Client: A tryptophan in a surface loop stands out at this site on flavodoxin from Bacillaceae, and I have a 94-residue minibinder directed at it.

Target sequence: MEVVLVYTSMTGNTEEIAHILKDKVEAFNLSVKKFHVEFDDIMALDLKNYDAILFGTYTWGDADLPFELEDFYEDLADEDLTGKVVGLFGSCDSYYEFYGAAIEKMAEQFRAIGAEVIDPLLKIELAPEPEDDEKIDQFVEEFVKQVNNTK

Starting binder: RREGYYFLYVALRETDDGDYTLAVAIEDQDTGRVLEFAEIVSPADLARHRQDLPVNVRRLDGIVYLTAYVPKEGIRTEEERDRAVLALMAAVLQ

Structure prediction before any mutation:
């Protein structure tokens, strides 16, 4: 089983979460390949080649997708991920009215193309702290459970 | 969240050729409006732009994340904006 993790980060907060998730998922004997959407060679059309997907993003301001995700988001609409398990995560800021809006927007796009998006979405306030460990562990356990159920 | 400031974000990675690929965002702290761009910068050029600017630096998995607040008075022109971005990037040489 091979998991693709695709993320973007502008302050490093979402990347910290991505690093923790990769380590924790690999502890369940799943291989995780981690790609930054801007700096690595990964496209929406590549996602179908993996058994499951982790997708991480932060939110610009109140509700906007990061600029670097706009093309990836649009390209996803041309894909079919029916039967693929997707877990979404990101760093959020409770200052803004729509907490984790970019995560929600990506989740809706993945659902629209047939993906099985796990609930809950992993929304972490700013950088991950030790008090977030239980929430992260629960997300990982649900993700791994759903991935194993697709076998 | 500082009135009268831009918040500058730079994420960068070293290329195989020894240059840097970067993603830059500049957020107007009063309006939330964002200007974004990307470019490739040589390390030799970075040394010329070193300034006394408080820059937060994080290094994760070969990516360097740089942030700083910059007063809007110091970024009135595109040239001043570009110099401020290069000053953040110069922190990578620290």
């Amino acid at each position: 089983m091979e998991v693709v993790l695709v993320y973007t980060s502008m302050t490093g907060n979402t990347e910290e979460i991505a690093h923790i998730l990769k380590d924790k998922v690999e502890a369940f004997n799943l291989s995780v390949k981690k790609f930054h959407v801007e700096f690595d060679d990964i496209m929406a059309l590549d996602l179908k080649n993996y058994d499951a997907i982790l997708f991480g993003t932060y939110t610009w301001g109140d509700a906007d997708l990061p600029f670097e995700l706009e093309d990836f988001y649009e390209d996803l609409a041309d894909e079919d991920l029916t039967g693929k398990v997707v877990g979404l995560f990101g760093s959020c800021d409770s200052y803004y009215e729509f907490y984790g809006a970019a995560i929600e927007k990506m989740a809706e796009q993945f659902r629209a193309i047939g993906a099985e998006v796990i609930d809950p979405l992993l929304k972490i306030e700013l950088a991950p702290e030790p008090e977030d460990d239980e929430k992260i562990d629960q997300f990982v356990e649900e993700f791994v459970k759903q991935v194993n159920n697709t076998k | 969240r500082r009135e009268g400031y831009y918040f500058l974000y730079v994420a960068l990675r070293e290329t195989d050729d020894g240059d840097y690929t970067l993603a830059v965002a500049i957020e107007d702290q009063d309006t939330g409006r964002v200007l974004e761009f990307a470019e490739i910068v040589s390390p030799a050029d970075l040394a010329r732009h070193r300034q006394d600017l408080p820059v937060n630096v994080r290094r994760l998995d070969g990516i360097v994340y740089l942030t700083a607040y910059v007063p809007k008075e110091g970024i009135r022109t595109e040239e001043e904006r570009d110099r401020a971005v290069l000053a953040l990037m110069a922190a990578v040489l620290q």

How do they meet?

Consultant: The binder's strands lie against the target's loops, covering W60, F39 and the stretch from S9 to G12, and reach E15 and E16 on a target helix. The structures and changes in binding I describe are all predictions, not measurements.

Client: The first round is A11L, in the binder's first strand. What happens?

Consultant: Predicted affinity falls, so the starting design stays. Binder A11 rests against target F39, and with leucine the model finds no reliable placement for the binder. The larger side chain may not fit there.

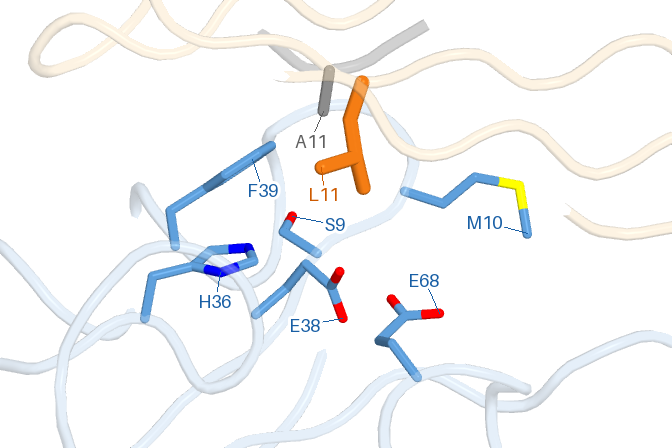
Binder A11L near target M10, H36 and F39, with the old side chain gray, the new one orange and target residues blue. These views use one predicted model apiece and draw its polar contacts as dashes; the description keeps to bonds found in a majority of the models.

Client: What about E36G, in the third strand?

Consultant: It brings a large predicted gain and becomes the best design so far. The glutamate hydrogen-bonds to target W60 and lies against W60 and F67, but also sits near target E68. Glycine only grazes F67. Relief from charge repulsion plausibly outweighs the lost contacts.

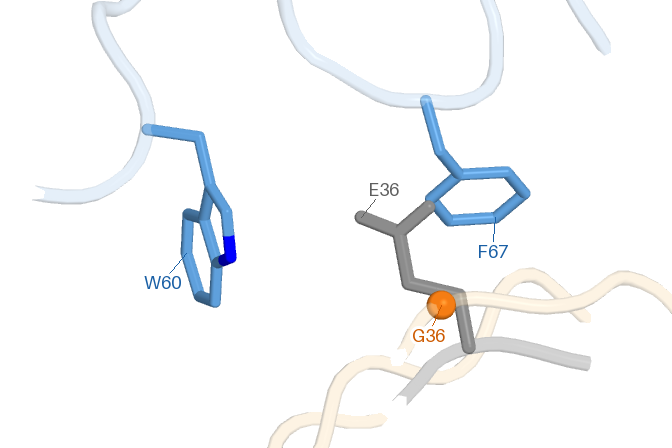
Binder E36G beside target W60 and F67.

Client: On that background, how does A23S in the second strand fare?

Consultant: It scores below the best design so far and is dropped. Alanine sits against target F67, whereas serine merely brushes F67 and nearby residues. A hydroxyl may be poorly suited to this partly nonpolar patch.

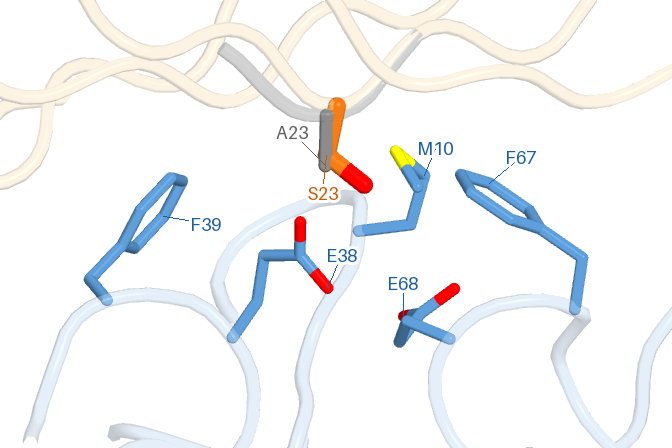
Binder A23S among target M10, E38, F39, F67 and E68.

Client: And V10A, in the first strand?

Consultant: Predicted affinity is much lower, so valine stays. It has only a marginal contact with target M10, and alanine has no stable one. That hardly explains so large a loss; valine may support the binder's own structure in this version.

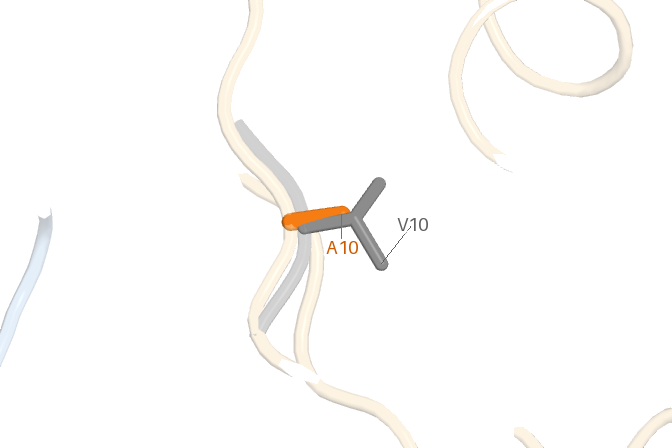
Binder V10A, with no target residue close enough to be drawn.

Client: What does L22A do in the second strand?

Consultant: Predicted affinity rises, and L22A joins E36G in the best design so far. Leucine and alanine both just skim target F39, so the contacts leave this gain unexplained.

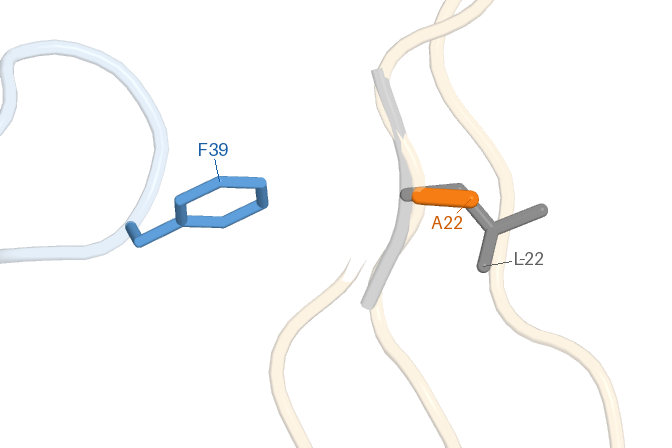
Binder L22A near target F39.

Client: Next is A38I+L60A+D61G, in the third strand, the fourth strand and a loop.

Consultant: The calculation strongly disfavors it, and it is set aside. The binder sits differently. Its L60 contacts with target G12 and E15 disappear, as does the salt bridge from its D61 to target K34. Instead, the new alanine meets target E38 and F39, the glycine backbone hydrogen-bonds to E38, and the isoleucine meets target W60. No single mutation can be blamed.

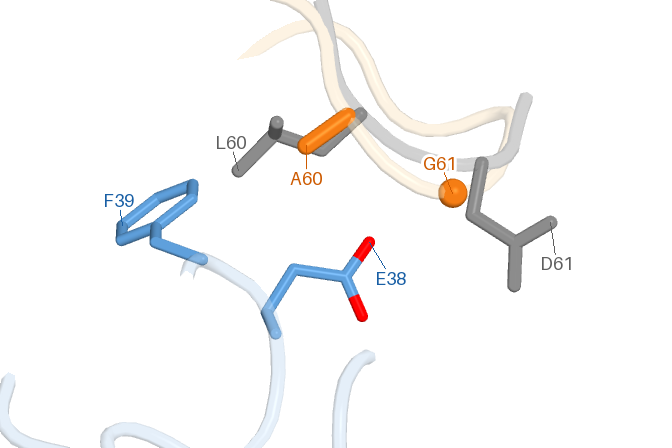
Binder L60A+D61G near target E38 and F39, with the old binder laid onto the new pose.

Client: How about R13L+E27F+Y65S, in the first, second and fifth strands?

Consultant: It scores far below the best design so far and is discarded. Beforehand, binder R13 lies on target F39 and forms a salt bridge with D40, while binder E27 hydrogen-bonds to target Y96. Binder Y65 covers target S9 through G12 and hydrogen-bonds to E15. The variant has no dependable bound arrangement, perhaps because it removes several polar anchors and a broad ring together.

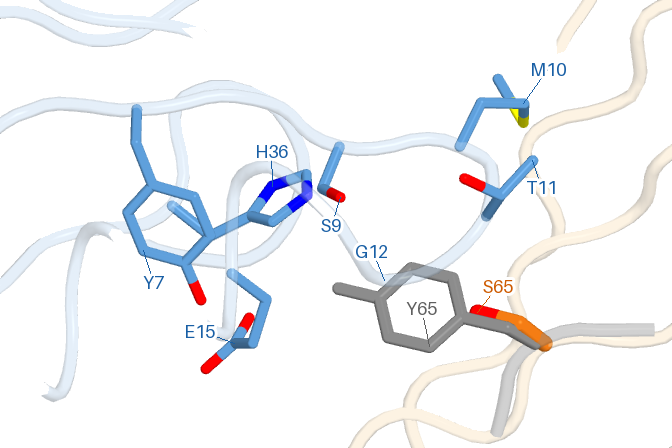
Binder Y65S near target S9 through G12 and E15, with the variant laid onto the earlier design's pose.

Client: And A11I+T21Y+R58N, in the first, second and fourth strands?

Consultant: A large predicted loss, so none is kept. Binder A11 and T21 both touch target F39. Binder R58 hydrogen-bonds to target N13 and the T11 backbone, and pairs with the charge of E16. After the mutations, the binder cannot be placed with confidence. Crowding at F39 could contribute, as could asparagine's shorter reach and lack of charge.

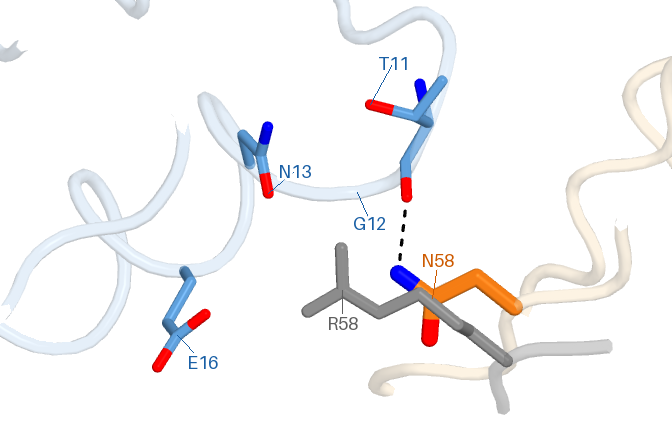
Binder R58N beside target T11, G12, N13 and E16.

Client: What comes of Y9A+V10A+E27Q, in the first two strands?

Consultant: It is favored by the calculation, and all three enter the best design so far. Binder Y9 touches target M10, T11 and W60; alanine keeps only M10, while binder F7 and T67 now settle against T11. Removing the ring may let them approach. Glutamine preserves the hydrogen bond to target Y96 without a negative charge, and binder position 10 still grazes target M10. V10A alone is a large predicted loss on the earlier background, so either its effect depends on context or its companions compensate.

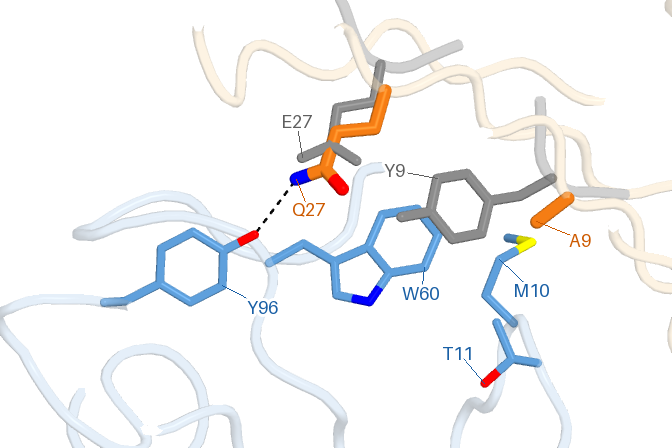
Binder Y9A+E27Q with target M10, T11, W60 and Y96.

Client: Then A11M+V24F+D61Y, in the first two strands and a loop?

Consultant: Predicted affinity falls sharply, and the set is dropped. Before the change, binder A11 meets target F39, binder V24 brushes target M10 and F67, and binder D61 pairs with target K34. Afterward, no trustworthy complex emerges. Added bulk is a plausible cause, though this round cannot say where.

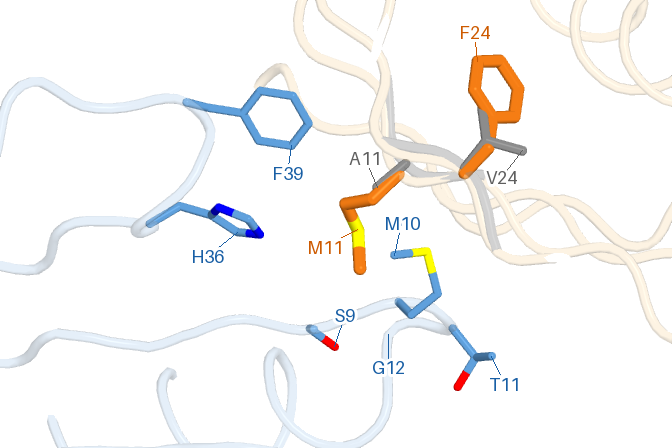
Binder A11M+V24F near target M10, H36 and F39, with the variant laid onto the earlier design's pose.

Client: How does I63L, in the fifth strand, compare?

Consultant: It scores about level, so isoleucine stays. Both side chains rest against target H36 and F39, suggesting that either nonpolar shape fits. Binder Q27 also picks up contact with target W60, without evident benefit.

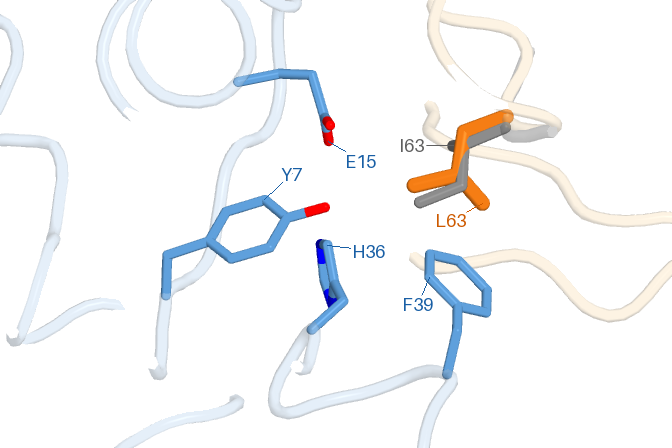
Binder I63L among target Y7, E15, H36 and F39.

Client: What about F37W+A38M+D61G, in the third strand and a loop?

Consultant: Predicted affinity is essentially unchanged, and nothing carries forward. Either ring at binder position 37 only skims target F67. Methionine makes fuller contact with target E38 and F67 than alanine does, while glycine gives up the salt bridge to target K34. These effects may cancel, or each may be small.

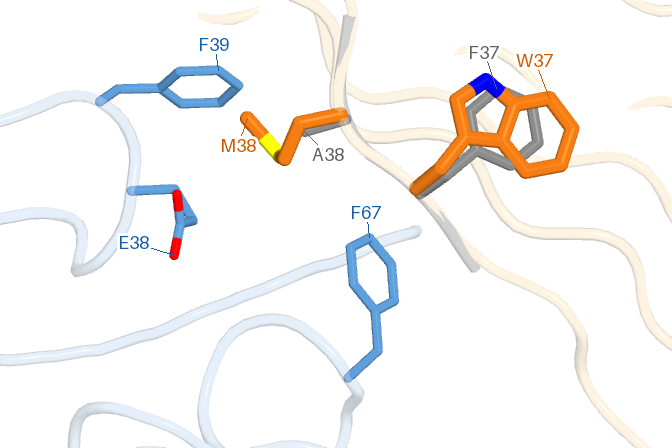
Binder F37W+A38M beside target E38, F39 and F67.

Client: And F7M, in the first strand?

Consultant: The calculation has no clear preference, so phenylalanine remains. Methionine covers the same target residues, T11 and W60, suggesting that a ring is optional. Elsewhere, contacts shuffle: binder A23 gains target M10 and E38, binder A9 loses M10, and binder Q27 trades its hydrogen bond to target Y96 for contact with W60.

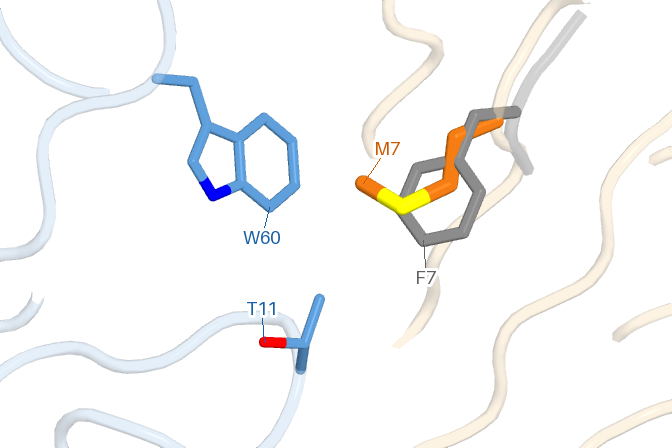
Binder F7M against target T11 and W60.

Client: What does I63V do in the fifth strand?

Consultant: Predicted affinity holds about steady, and isoleucine is retained. The shorter valine keeps target F39 but loses H36, while binder A23 gains target E38. The H36 contact seems dispensable here.

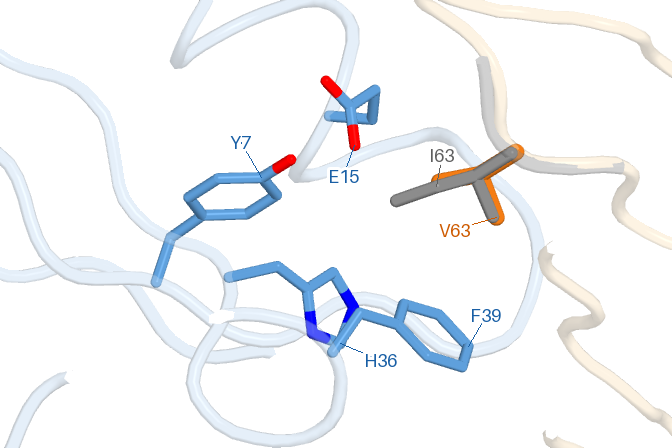
Binder I63V with target Y7, E15, H36 and F39.

Client: Next is R1E+A11V+L12M, at the binder's N-terminus and in its first strand.

Consultant: That is a predicted loss, so the best design so far stands. Glutamate loses the arginine's contact with target Y95. Valine touches target M10 as well as F39, and binder position 12 stays at the fringe of F39. The result fits a preference for alanine at position 11, without isolating it.

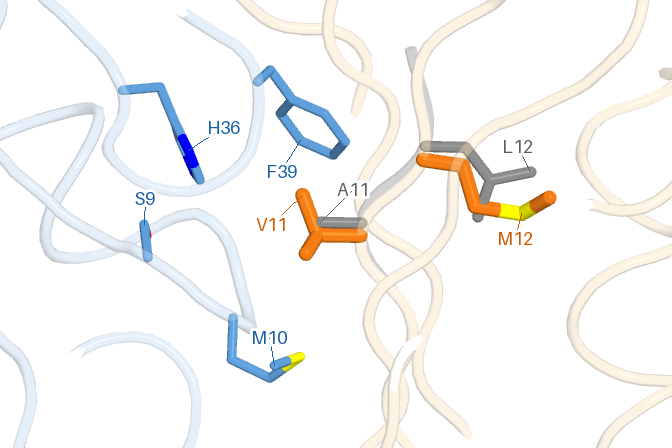
Binder A11V+L12M near target S9, M10, H36 and F39.

Client: How about R1D+L60F+T67S, at the N-terminus and in the fourth and fifth strands?

Consultant: It scores roughly even and is not adopted. Aspartate loses target Y95, phenylalanine lies on target E15 and E16 instead of G12 and E15, and serine scarcely reaches target T11. Binder D61 also loses its salt bridge to target K34, while binder A23 and Q27 gain target E38 and W60, respectively. The lost contacts appear minor or replaceable.

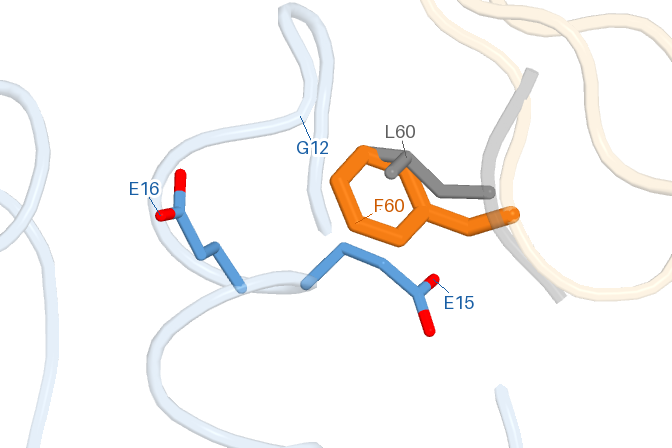
Binder L60F beside target G12, E15 and E16.

Client: And A10L+A11E+V24F, in the first two strands?

Consultant: Predicted affinity is far lower, and the set is rejected. Binder positions 10 and 24 remain marginal to the interface. The glutamate touches target M10 and F39 and hydrogen-bonds to H36, but brings a negative charge near target E68. Binder Q27 now leans on target W60 and Y96, losing its hydrogen bond. Repulsion would echo the E36G round, though the two bulkier nonpolar residues may also matter.

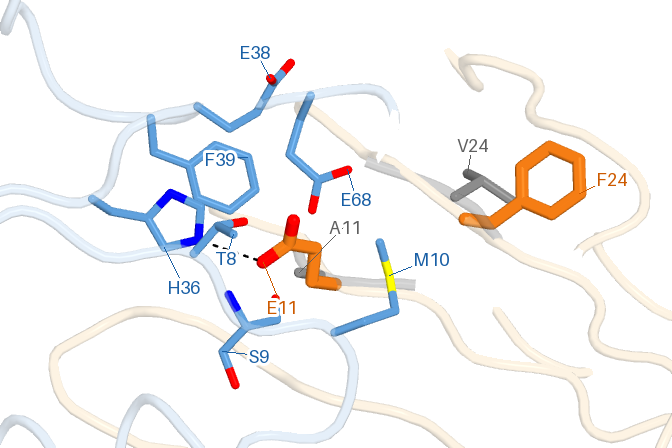
Binder A11E+V24F near target M10, H36, F39 and E68.

Client: Which design is best overall?

Consultant: The one carrying Y9A+V10A+L22A+E27Q+E36G. Its predicted affinity is far higher than the start's, and its interface is modelled with confidence.

Final binder: RREGYYFLAAALRETDDGDYTAAVAIQDQDTGRVLGFAEIVSPADLARHRQDLPVNVRRLDGIVYLTAYVPKEGIRTEEERDRAVLALMAAVLQ

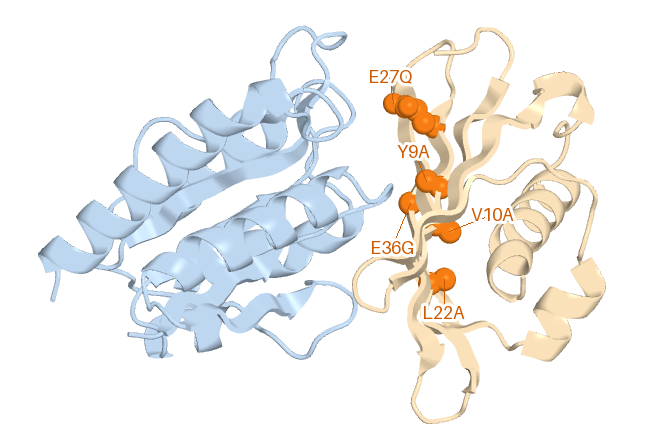
The whole final complex, with the target pale blue, the binder pale orange and side chains that differ from the start as orange spheres.

Client: So what does this target want from a binder?

Consultant: The predictions favor a close fit around target F39, with a small alanine at binder position 11, T21 alongside, and a branched nonpolar residue at 63. Target T11 and W60 accept phenylalanine or methionine at binder position 7. Alanine is preferred to leucine at binder position 22 and to serine at 23, while alanine at 9 and glutamine at 27 are favored only as part of a combination.

The favored design also keeps binder R13 and R58 opposite target D40 and E16, and binder Y65 across the target's S9 to G12 loop, although none is tested alone. Binder positions 1, 60 and 61 look more forgiving. The predictions argue against enlarging position 11, stripping several polar anchors at once, or placing an acidic side chain near target E68, most clearly at binder position 36, where glycine does far better.